The target was the protein component of ribonuclease P from Arenimonas: MIGPSTHSYPKSARLRAAPEFQAVFQGGLKHSGVFFRLHFLPNPAGRPRLGMAVPKKAVPLSVARNRIKRVCRERFRLAAVLPSGDYVLVAQRRAATADNSQLRAELTRLLAATAPSGV

The starting design was a 78-residue minibinder: QYNYFERFYSDKELAEAFEKLIRAAREGKSEEEIEKLMDRFTRLLNRFAKENGVSAEAVENLEDYFQAVVDAAEDDDQ

Predicted starting complex, target first:
Amino acid sequence: MIGPSTHSYPKSARLRAAPEFQAVFQGGLKHSGVFFRLHFLPNPAGRPRLGMAVPKKAVPLSVARNRIKRVCRERFRLAAVLPSGDYVLVAQRRAATADNSQLRAELTRLLAATAPSGV
Amino acid sequence: QYNYFERFYSDKELAEAFEKLIRAAREGKSEEEIEKLMDRFTRLLNRFAKENGVSAEAVENLEDYFQAVVDAAEDDDQ
């Protein structure tokens, strides 16, 4: 049997309001890839929360935007260990033509980069 | 004392342009109207960045923030 799901995606696991996003972008750490930029604001007392941005100019087709959002949510939900805090994933133009395997590989790398360094 | 977010919301014209963009996203306005509002907002943001000496990295950070808020507005009210 595959291990249990790490969590569901309730409203408390979503970033929704401008002040929540402002806190992430004002105080968070940025990690950049080919397909995504990740902004992460640690909050050890909280839980992992996800916000997403998929610009229409980068990804014109709505079906492609929905695919990217679904892959992001799935990878976030299934991540084995995520530091508590607020995550904002911003899709870049190349995400529109990447297959799901490519998207997942980069998301895994970016989420791993949120782990504290040994310093 | 640099606080781009406080300065951003103190710029009345820029803040109003962003509010209009968010409202249009929430209301499901046409793609043409949203693009027009985004173009105006982007022009005002670029002016703000020049006037306040905002680095290219900080501009990218602000743009990501604005996109995330707009997308959340679209997702929440649809």

The site combined a hydrophobic patch around target Phe21 and Phe25 with a rim of lysines and arginines. The binder's fourth helix laid Tyr65, Ala68, Val69 and Ala72 on the patch, while its acidic residues paired with the rim. All structures and outcomes described here were computed, not measured in the laboratory.

## Variant 1: Ala72 and Asp75

Methionine in place of Ala72, with tryptophan in place of Asp75, lowered predicted affinity. Met72 still met target Phe21 but no longer Arg16, and Trp75 gave up a salt bridge to target Lys69 for only glancing contacts. The starting design remained the baseline.

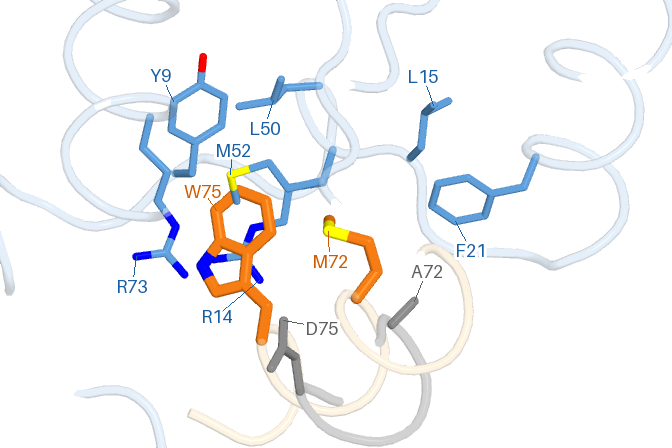
Ala72 to methionine and Asp75 to tryptophan near target Phe21, Met52 and Arg73, with old side chains gray, new ones orange and target residues blue. Only one of the repeated predictions is pictured each time, with dashes for its possible hydrogen bonds; the text follows the consensus of the predictions, so the two can differ.

## Variant 2: Glu60 and Asp76

Serine in place of Glu60 and tryptophan in place of Asp76 were together predicted to be beneficial. Ser60 lost salt bridges to target Lys30 and Arg37, although binder Glu57 took over Lys30. In the binder's terminal loop, Trp76 traded a salt bridge with target Arg16 for a backbone hydrogen bond. Contacts elsewhere were both gained and lost, leaving the cause unclear. Both changes entered the baseline.

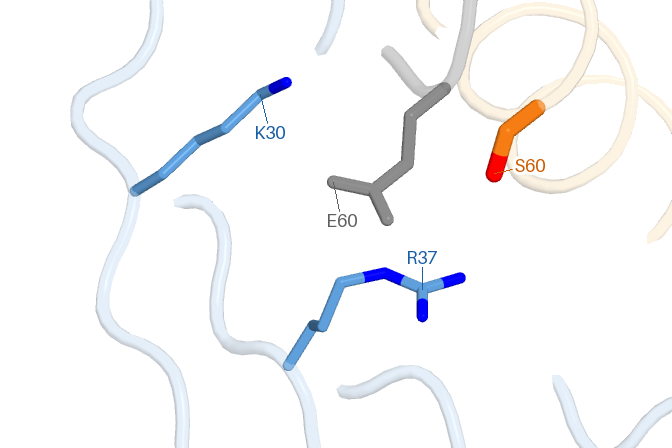
Glu60 to serine, beside target Lys30 and Arg37.

## Variant 3: Tyr9 and Gln67

Histidine in place of Tyr9, with isoleucine in place of Gln67, was predicted to be neutral. His9, on the first helix, gained a hydrogen bond to target Gln22, while Ile67 stayed against target Ala53 and Pro55 but left Val54. Neither change was kept.

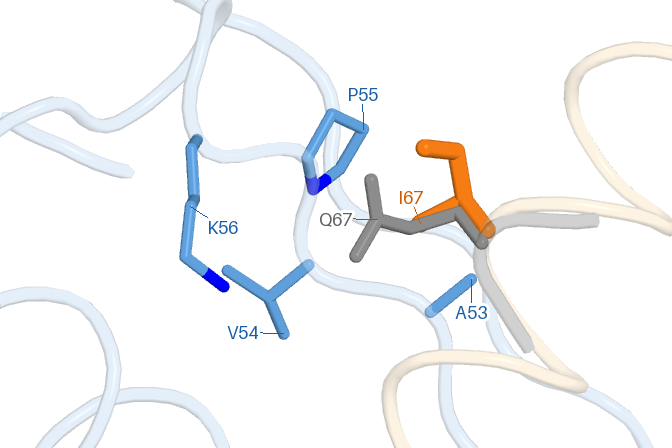
Gln67 to isoleucine, beside target Ala53, Val54 and Pro55.

## Variant 4: Phe5 and Tyr65

With asparagine in place of Phe5 and leucine in place of Tyr65, predicted affinity was far lower. Asn5 replaced packing against target Gln22 and Gln26 with a hydrogen bond to Gln22. Leu65 kept tyrosine's partners, but binder Asn61 and Ala68 lost interactions with target Phe25, suggesting that one or both aromatic rings helped seat the binder.

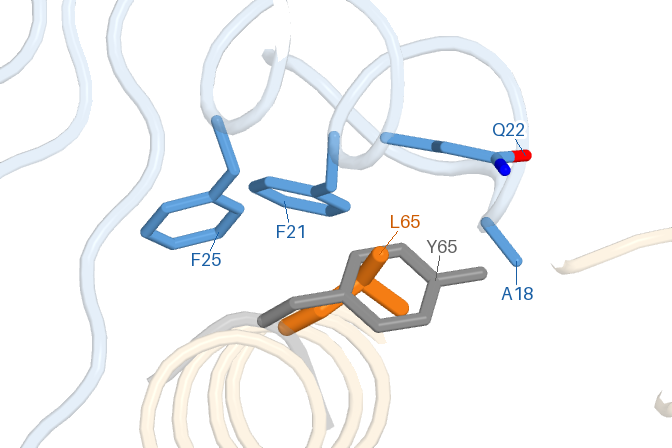
Tyr65 to leucine, beside target Phe21, Gln22 and Phe25.

## Variant 5: Gln67 and Asp75

Glycine in place of Gln67, with glutamine in place of Asp75, was expected to hurt greatly. Gln67 had lain along target Ala53, Val54 and Pro55, whereas glycine only grazed Ala53 and may also have destabilized the helix. Position 75 touched the target lightly with either residue.

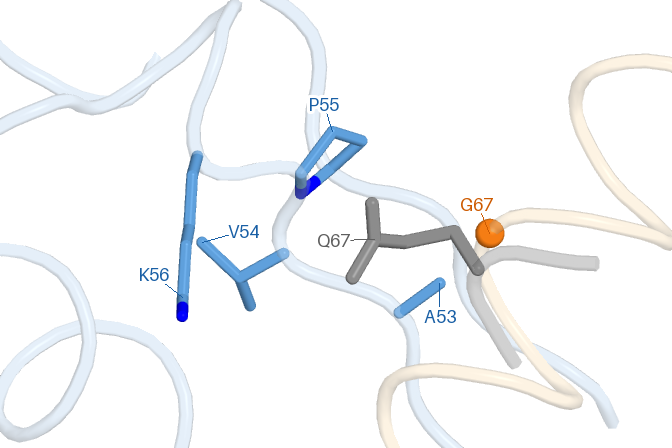
Gln67 to glycine, beside target Ala53, Val54 and Pro55.

## Variant 6: Phe5 and Gln67

Glutamate in place of Phe5 and lysine in place of Gln67 were predicted to be strongly deleterious. The binder could not be placed reliably, so its new contacts were unknown. Both changes put charges at packing positions, and the basic target may have repelled the lysine.

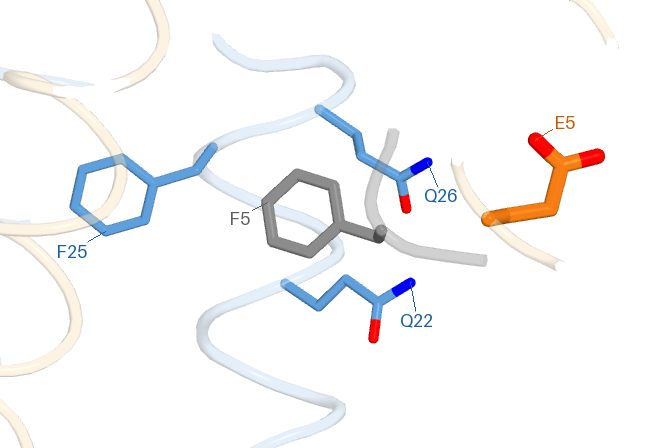
Phe5 to glutamate, overlaid on the baseline pose near target Gln22, Phe25 and Gln26.

## Variant 7: Glu63 and Glu74

Threonine in place of Glu63, with aspartate in place of Glu74, was expected to reduce affinity. Glu63 had brushed target Lys57, and Glu74 target Lys56 and Lys69, but neither replacement held a contact. The binder's terminal loop also lost backbone hydrogen bonds to target Arg14 and Arg16. Even loosely engaged acids may have supplied useful attraction.

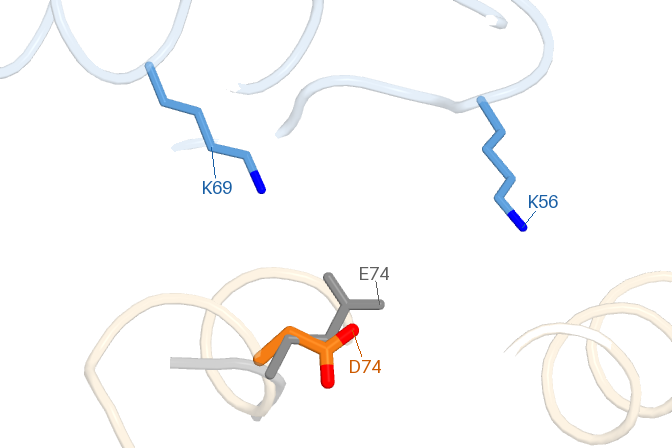
Glu74 to aspartate, beside target Lys56 and Lys69.

## Variant 8: Met38 and Asp75

With glutamate in place of both Met38 and Asp75, predicted affinity was higher. Met38, on the third helix, had made no stable contact, whereas Glu38 paired with target Lys56, as did binder Glu74. Glu75 formed salt bridges to target Lys69 and Arg73, probably through its longer reach, and a backbone hydrogen bond to Arg14. Either change could have driven the gain, and both entered the baseline.

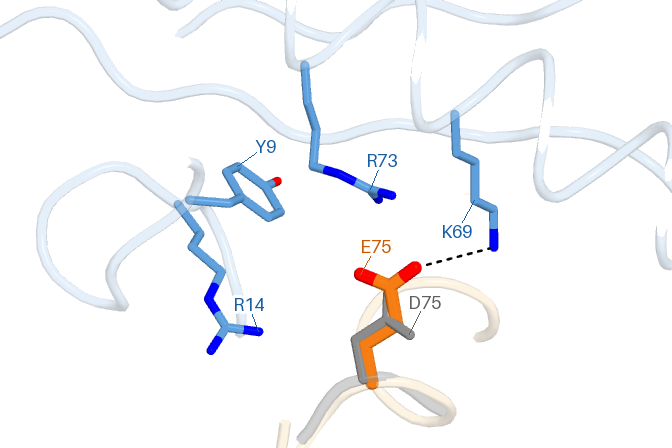
Asp75 to glutamate, beside target Arg14, Lys69 and Arg73.

## Variant 9: Asp71 and Trp76

Asparagine in place of Asp71, with glutamate in place of Trp76, was predicted to be deleterious. Asn71 exchanged a salt bridge with target Lys69 for a hydrogen bond, and bonded to the backbone of target Met52 instead of Val54. Trp76 had by now packed against target Arg16 as well as bonding to it, and Glu76 lost both interactions.

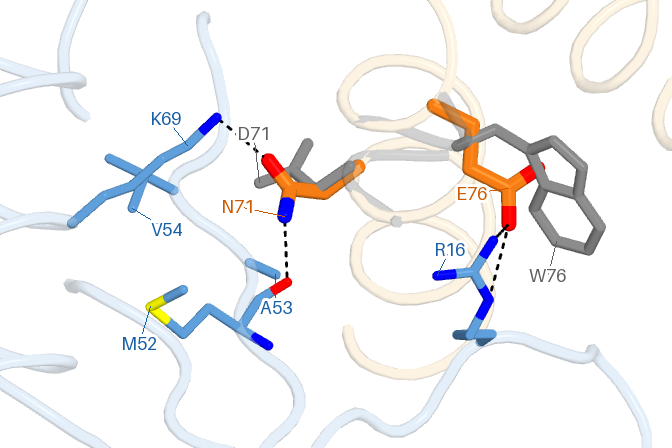
Asp71 to asparagine and Trp76 to glutamate, near target Arg16, Met52, Val54 and Lys69.

## Variant 10: Glu35 and Trp76

Aspartate in place of Glu35 and glutamate in place of Trp76 were expected to hurt. Asp35, on the third helix, gained a salt bridge to target Lys56, but binder Glu74 lost its own. Glu76 scarcely reached target Arg16, and binder Glu75 and Gln78 lost their backbone hydrogen bonds to target Arg14.

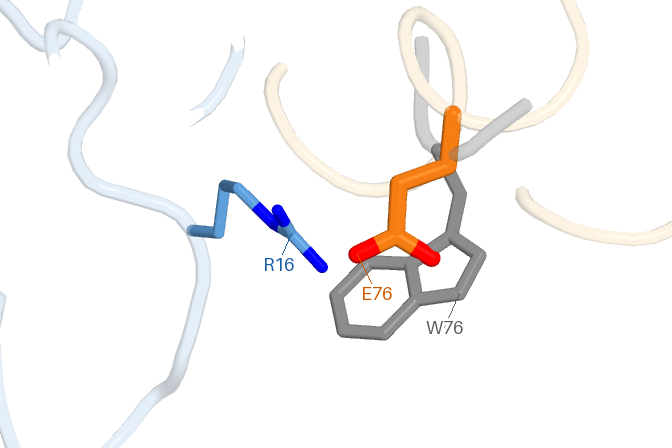
Trp76 to glutamate, beside target Arg16.

## Variant 11: Ile34 and Trp76

Leucine in place of Ile34, with glutamate in place of Trp76, lowered predicted affinity. Either residue at third-helix position 34 merely grazed target Lys56. Glu76 disengaged from target Arg16, and the backbone bonds to target Arg14 vanished again, making the loss of tryptophan the likelier cause.

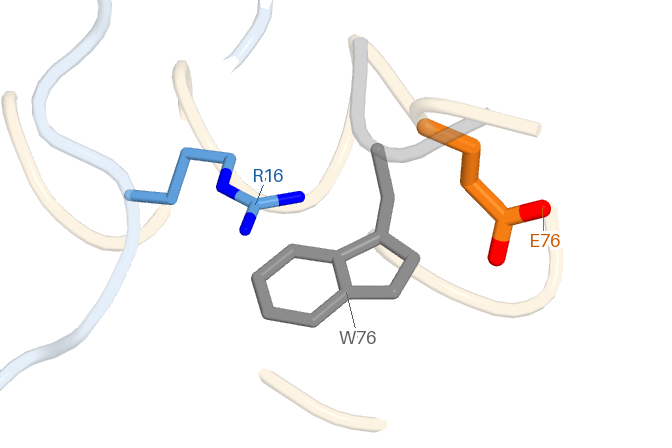
Trp76 to glutamate, with target Arg16.

## Variant 12: Gln67 and Glu75

Methionine in place of Gln67 and tyrosine in place of Glu75 were expected to reduce affinity sharply. Met67 retained only a light touch on target Ala53. Uncharged Tyr75 could not form the salt bridges to target Lys69 and Arg73, and backbone bonds to target Arg14 and Arg16 also disappeared.

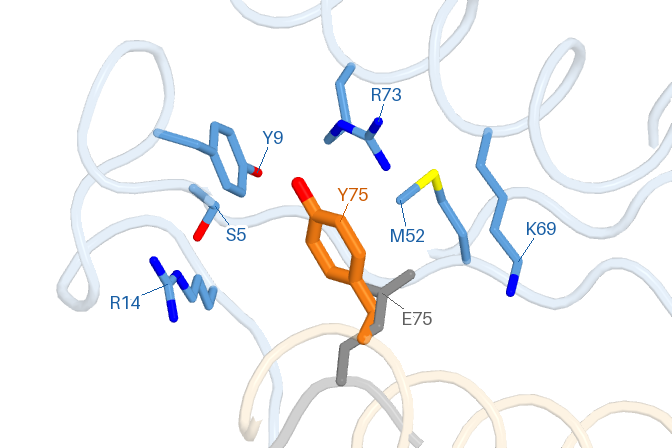
Glu75 to tyrosine, beside target Arg14, Lys69 and Arg73.

## Variant 13: Asn61 and Trp76

Threonine in place of Asn61, with aspartate in place of Trp76, was predicted to be deleterious. Thr61 rested on target Phe25 without asparagine's hydrogen bond to its backbone. Asp76 replaced tryptophan's contacts with a salt bridge to target Arg16, but binder Glu75 lost its bonds to target Arg14 and Lys69. The restored charge pair apparently could not offset these losses.

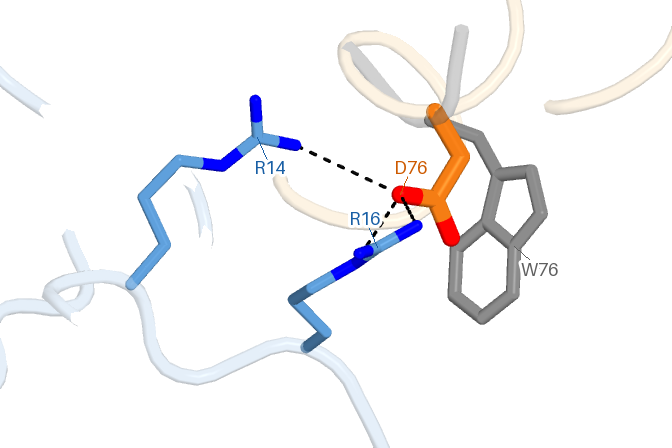
Trp76 to aspartate, beside target Arg14 and Arg16.

## Variant 14: Glu31 and Ala72

With threonine in place of Glu31 and valine in place of Ala72, predicted affinity was much lower. Thr31 lost the third helix's salt bridge to target Arg65. Valine, like alanine, met target Arg16 and Phe21, but binder Trp76 lost its backbone bond to that arginine. The branched side chain may have crowded a close fit.

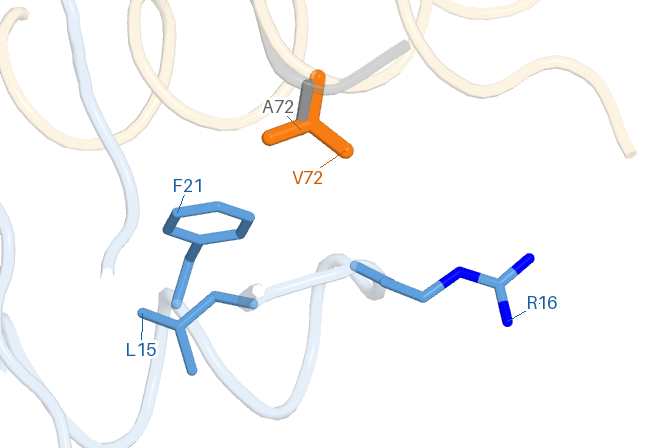
Ala72 to valine, beside target Leu15, Arg16 and Phe21.

## Variant 15: Tyr65 and Ala68

Leucine in place of Tyr65 and proline in place of Ala68 were expected to hurt severely. Both original residues had covered target Phe21 and Phe25, and the variant gave no dependable binding geometry. Proline, lacking a backbone amide hydrogen, probably disrupted the helix at the center of the interface.

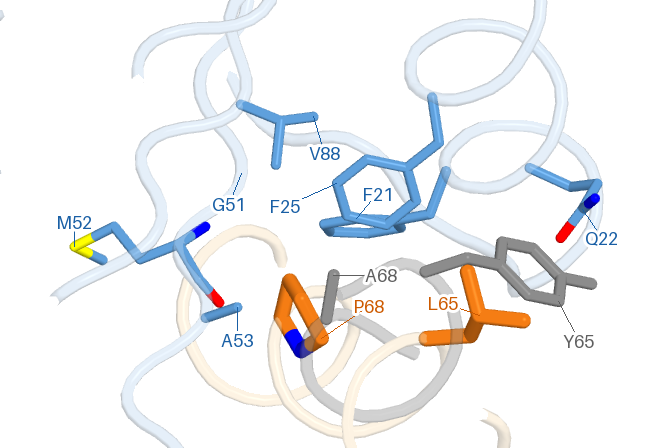
Tyr65 to leucine and Ala68 to proline, near target Phe21, Gln22 and Phe25.

## Variant 16: Glu63 and Tyr65

Valine in place of Glu63, with histidine in place of Tyr65, was predicted to be highly deleterious. The modelled complex was too uncertain to interpret. Tyr65 had spanned target Ala18, Phe21, Gln22 and Phe25, a surface that the smaller, more polar histidine may have covered poorly. Valine also removed a charge near target Lys57.

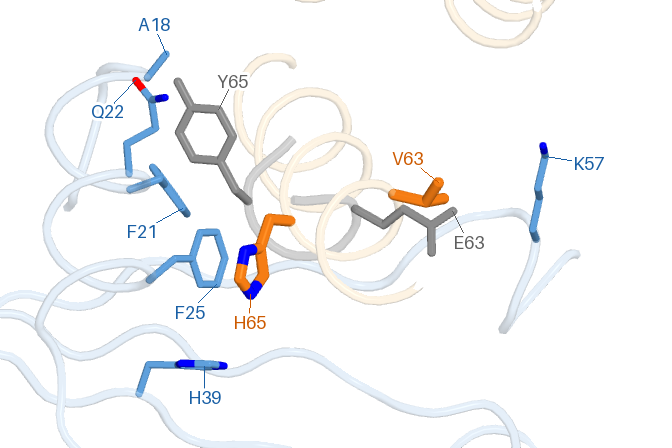
Tyr65 to histidine and Glu63 to valine, near target Phe21, Phe25 and Lys57.

## Variant 17: Asp64 and Trp76

Leucine in place of Asp64 and aspartate in place of Trp76 greatly lowered predicted affinity. Leu64 preserved packing with target Phe25 and Val90 but forfeited the salt bridge to Arg37. Asp76 paired with target Arg16, while binder Glu74 and Glu75 lost bridges to target Lys56 and Lys69, respectively. Packing alone may have been insufficient at position 64.

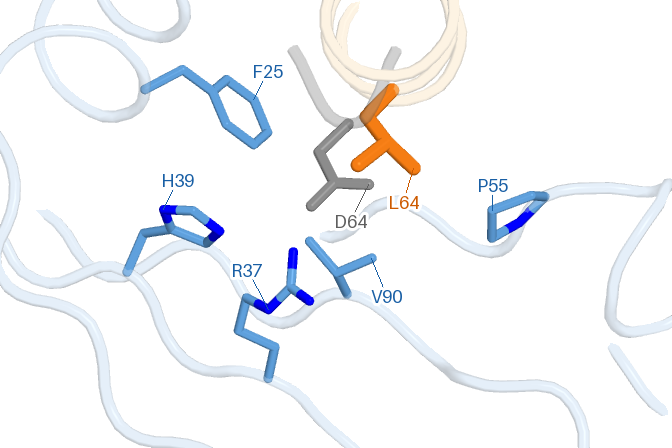
Asp64 to leucine, beside target Phe25, Arg37 and Val90.

## Variant 18: Gln67 and Asp71

Tryptophan in place of Gln67, with isoleucine in place of Asp71, was expected to reduce affinity greatly. Despite its size, Trp67 packed only against target Pro55. Ile71 met target Ala53 and Val54, but its nonpolar side chain could neither bond to the Val54 backbone nor pair with target Lys69.

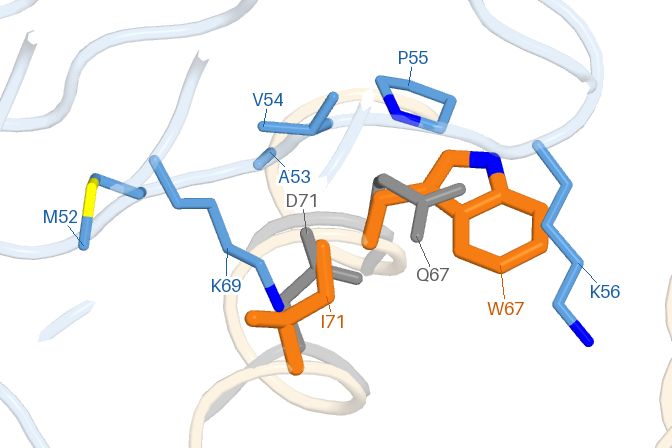
Gln67 to tryptophan and Asp71 to isoleucine, near target Ala53, Val54, Pro55 and Lys69.

## What the predictions favored

The best design was variant 8, with far higher predicted affinity than the start. It carried the changes to Glu38, Ser60, Glu75 and Trp76: QYNYFERFYSDKELAEAFEKLIRAAREGKSEEEIEKLEDRFTRLLNRFAKENGVSAEAVSNLEDYFQAVVDAAEEWDQ

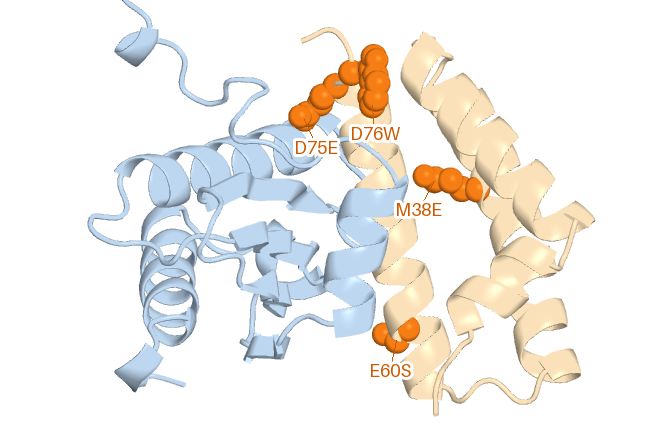
The final complex, with the target pale blue, the binder pale orange and side chains that differ from the start as orange spheres.

The predictions favored a helix fitted closely over target Phe21 and Phe25, using binder Tyr65, Val69 and small alanines at 68 and 72, with aromatic Phe5 alongside. Binder Asn61 and Asp71 supplied hydrogen bonds to the target backbone. Binder position 67 appeared to suit glutamine or isoleucine, and position 76 favored tryptophan over an acid, even beside target Arg16.

Around this core, the predictions favored acids able to reach the target's basic residues: binder Glu31 to target Arg65, Glu38 and Glu74 to Lys56, Glu57 to Lys30, Asp64 to Arg37, Asp71 to Lys69, and Glu75 to Lys69 and Arg73.

Because changes came in pairs, these individual preferences remained inferences. Taken together, the predictions argued against removing the binder's aromatic residues at 5, 65 and 76, enlarging Ala72, placing glycine or proline within the binding helix, or replacing its acids at 64, 71 and 75 with uncharged side chains.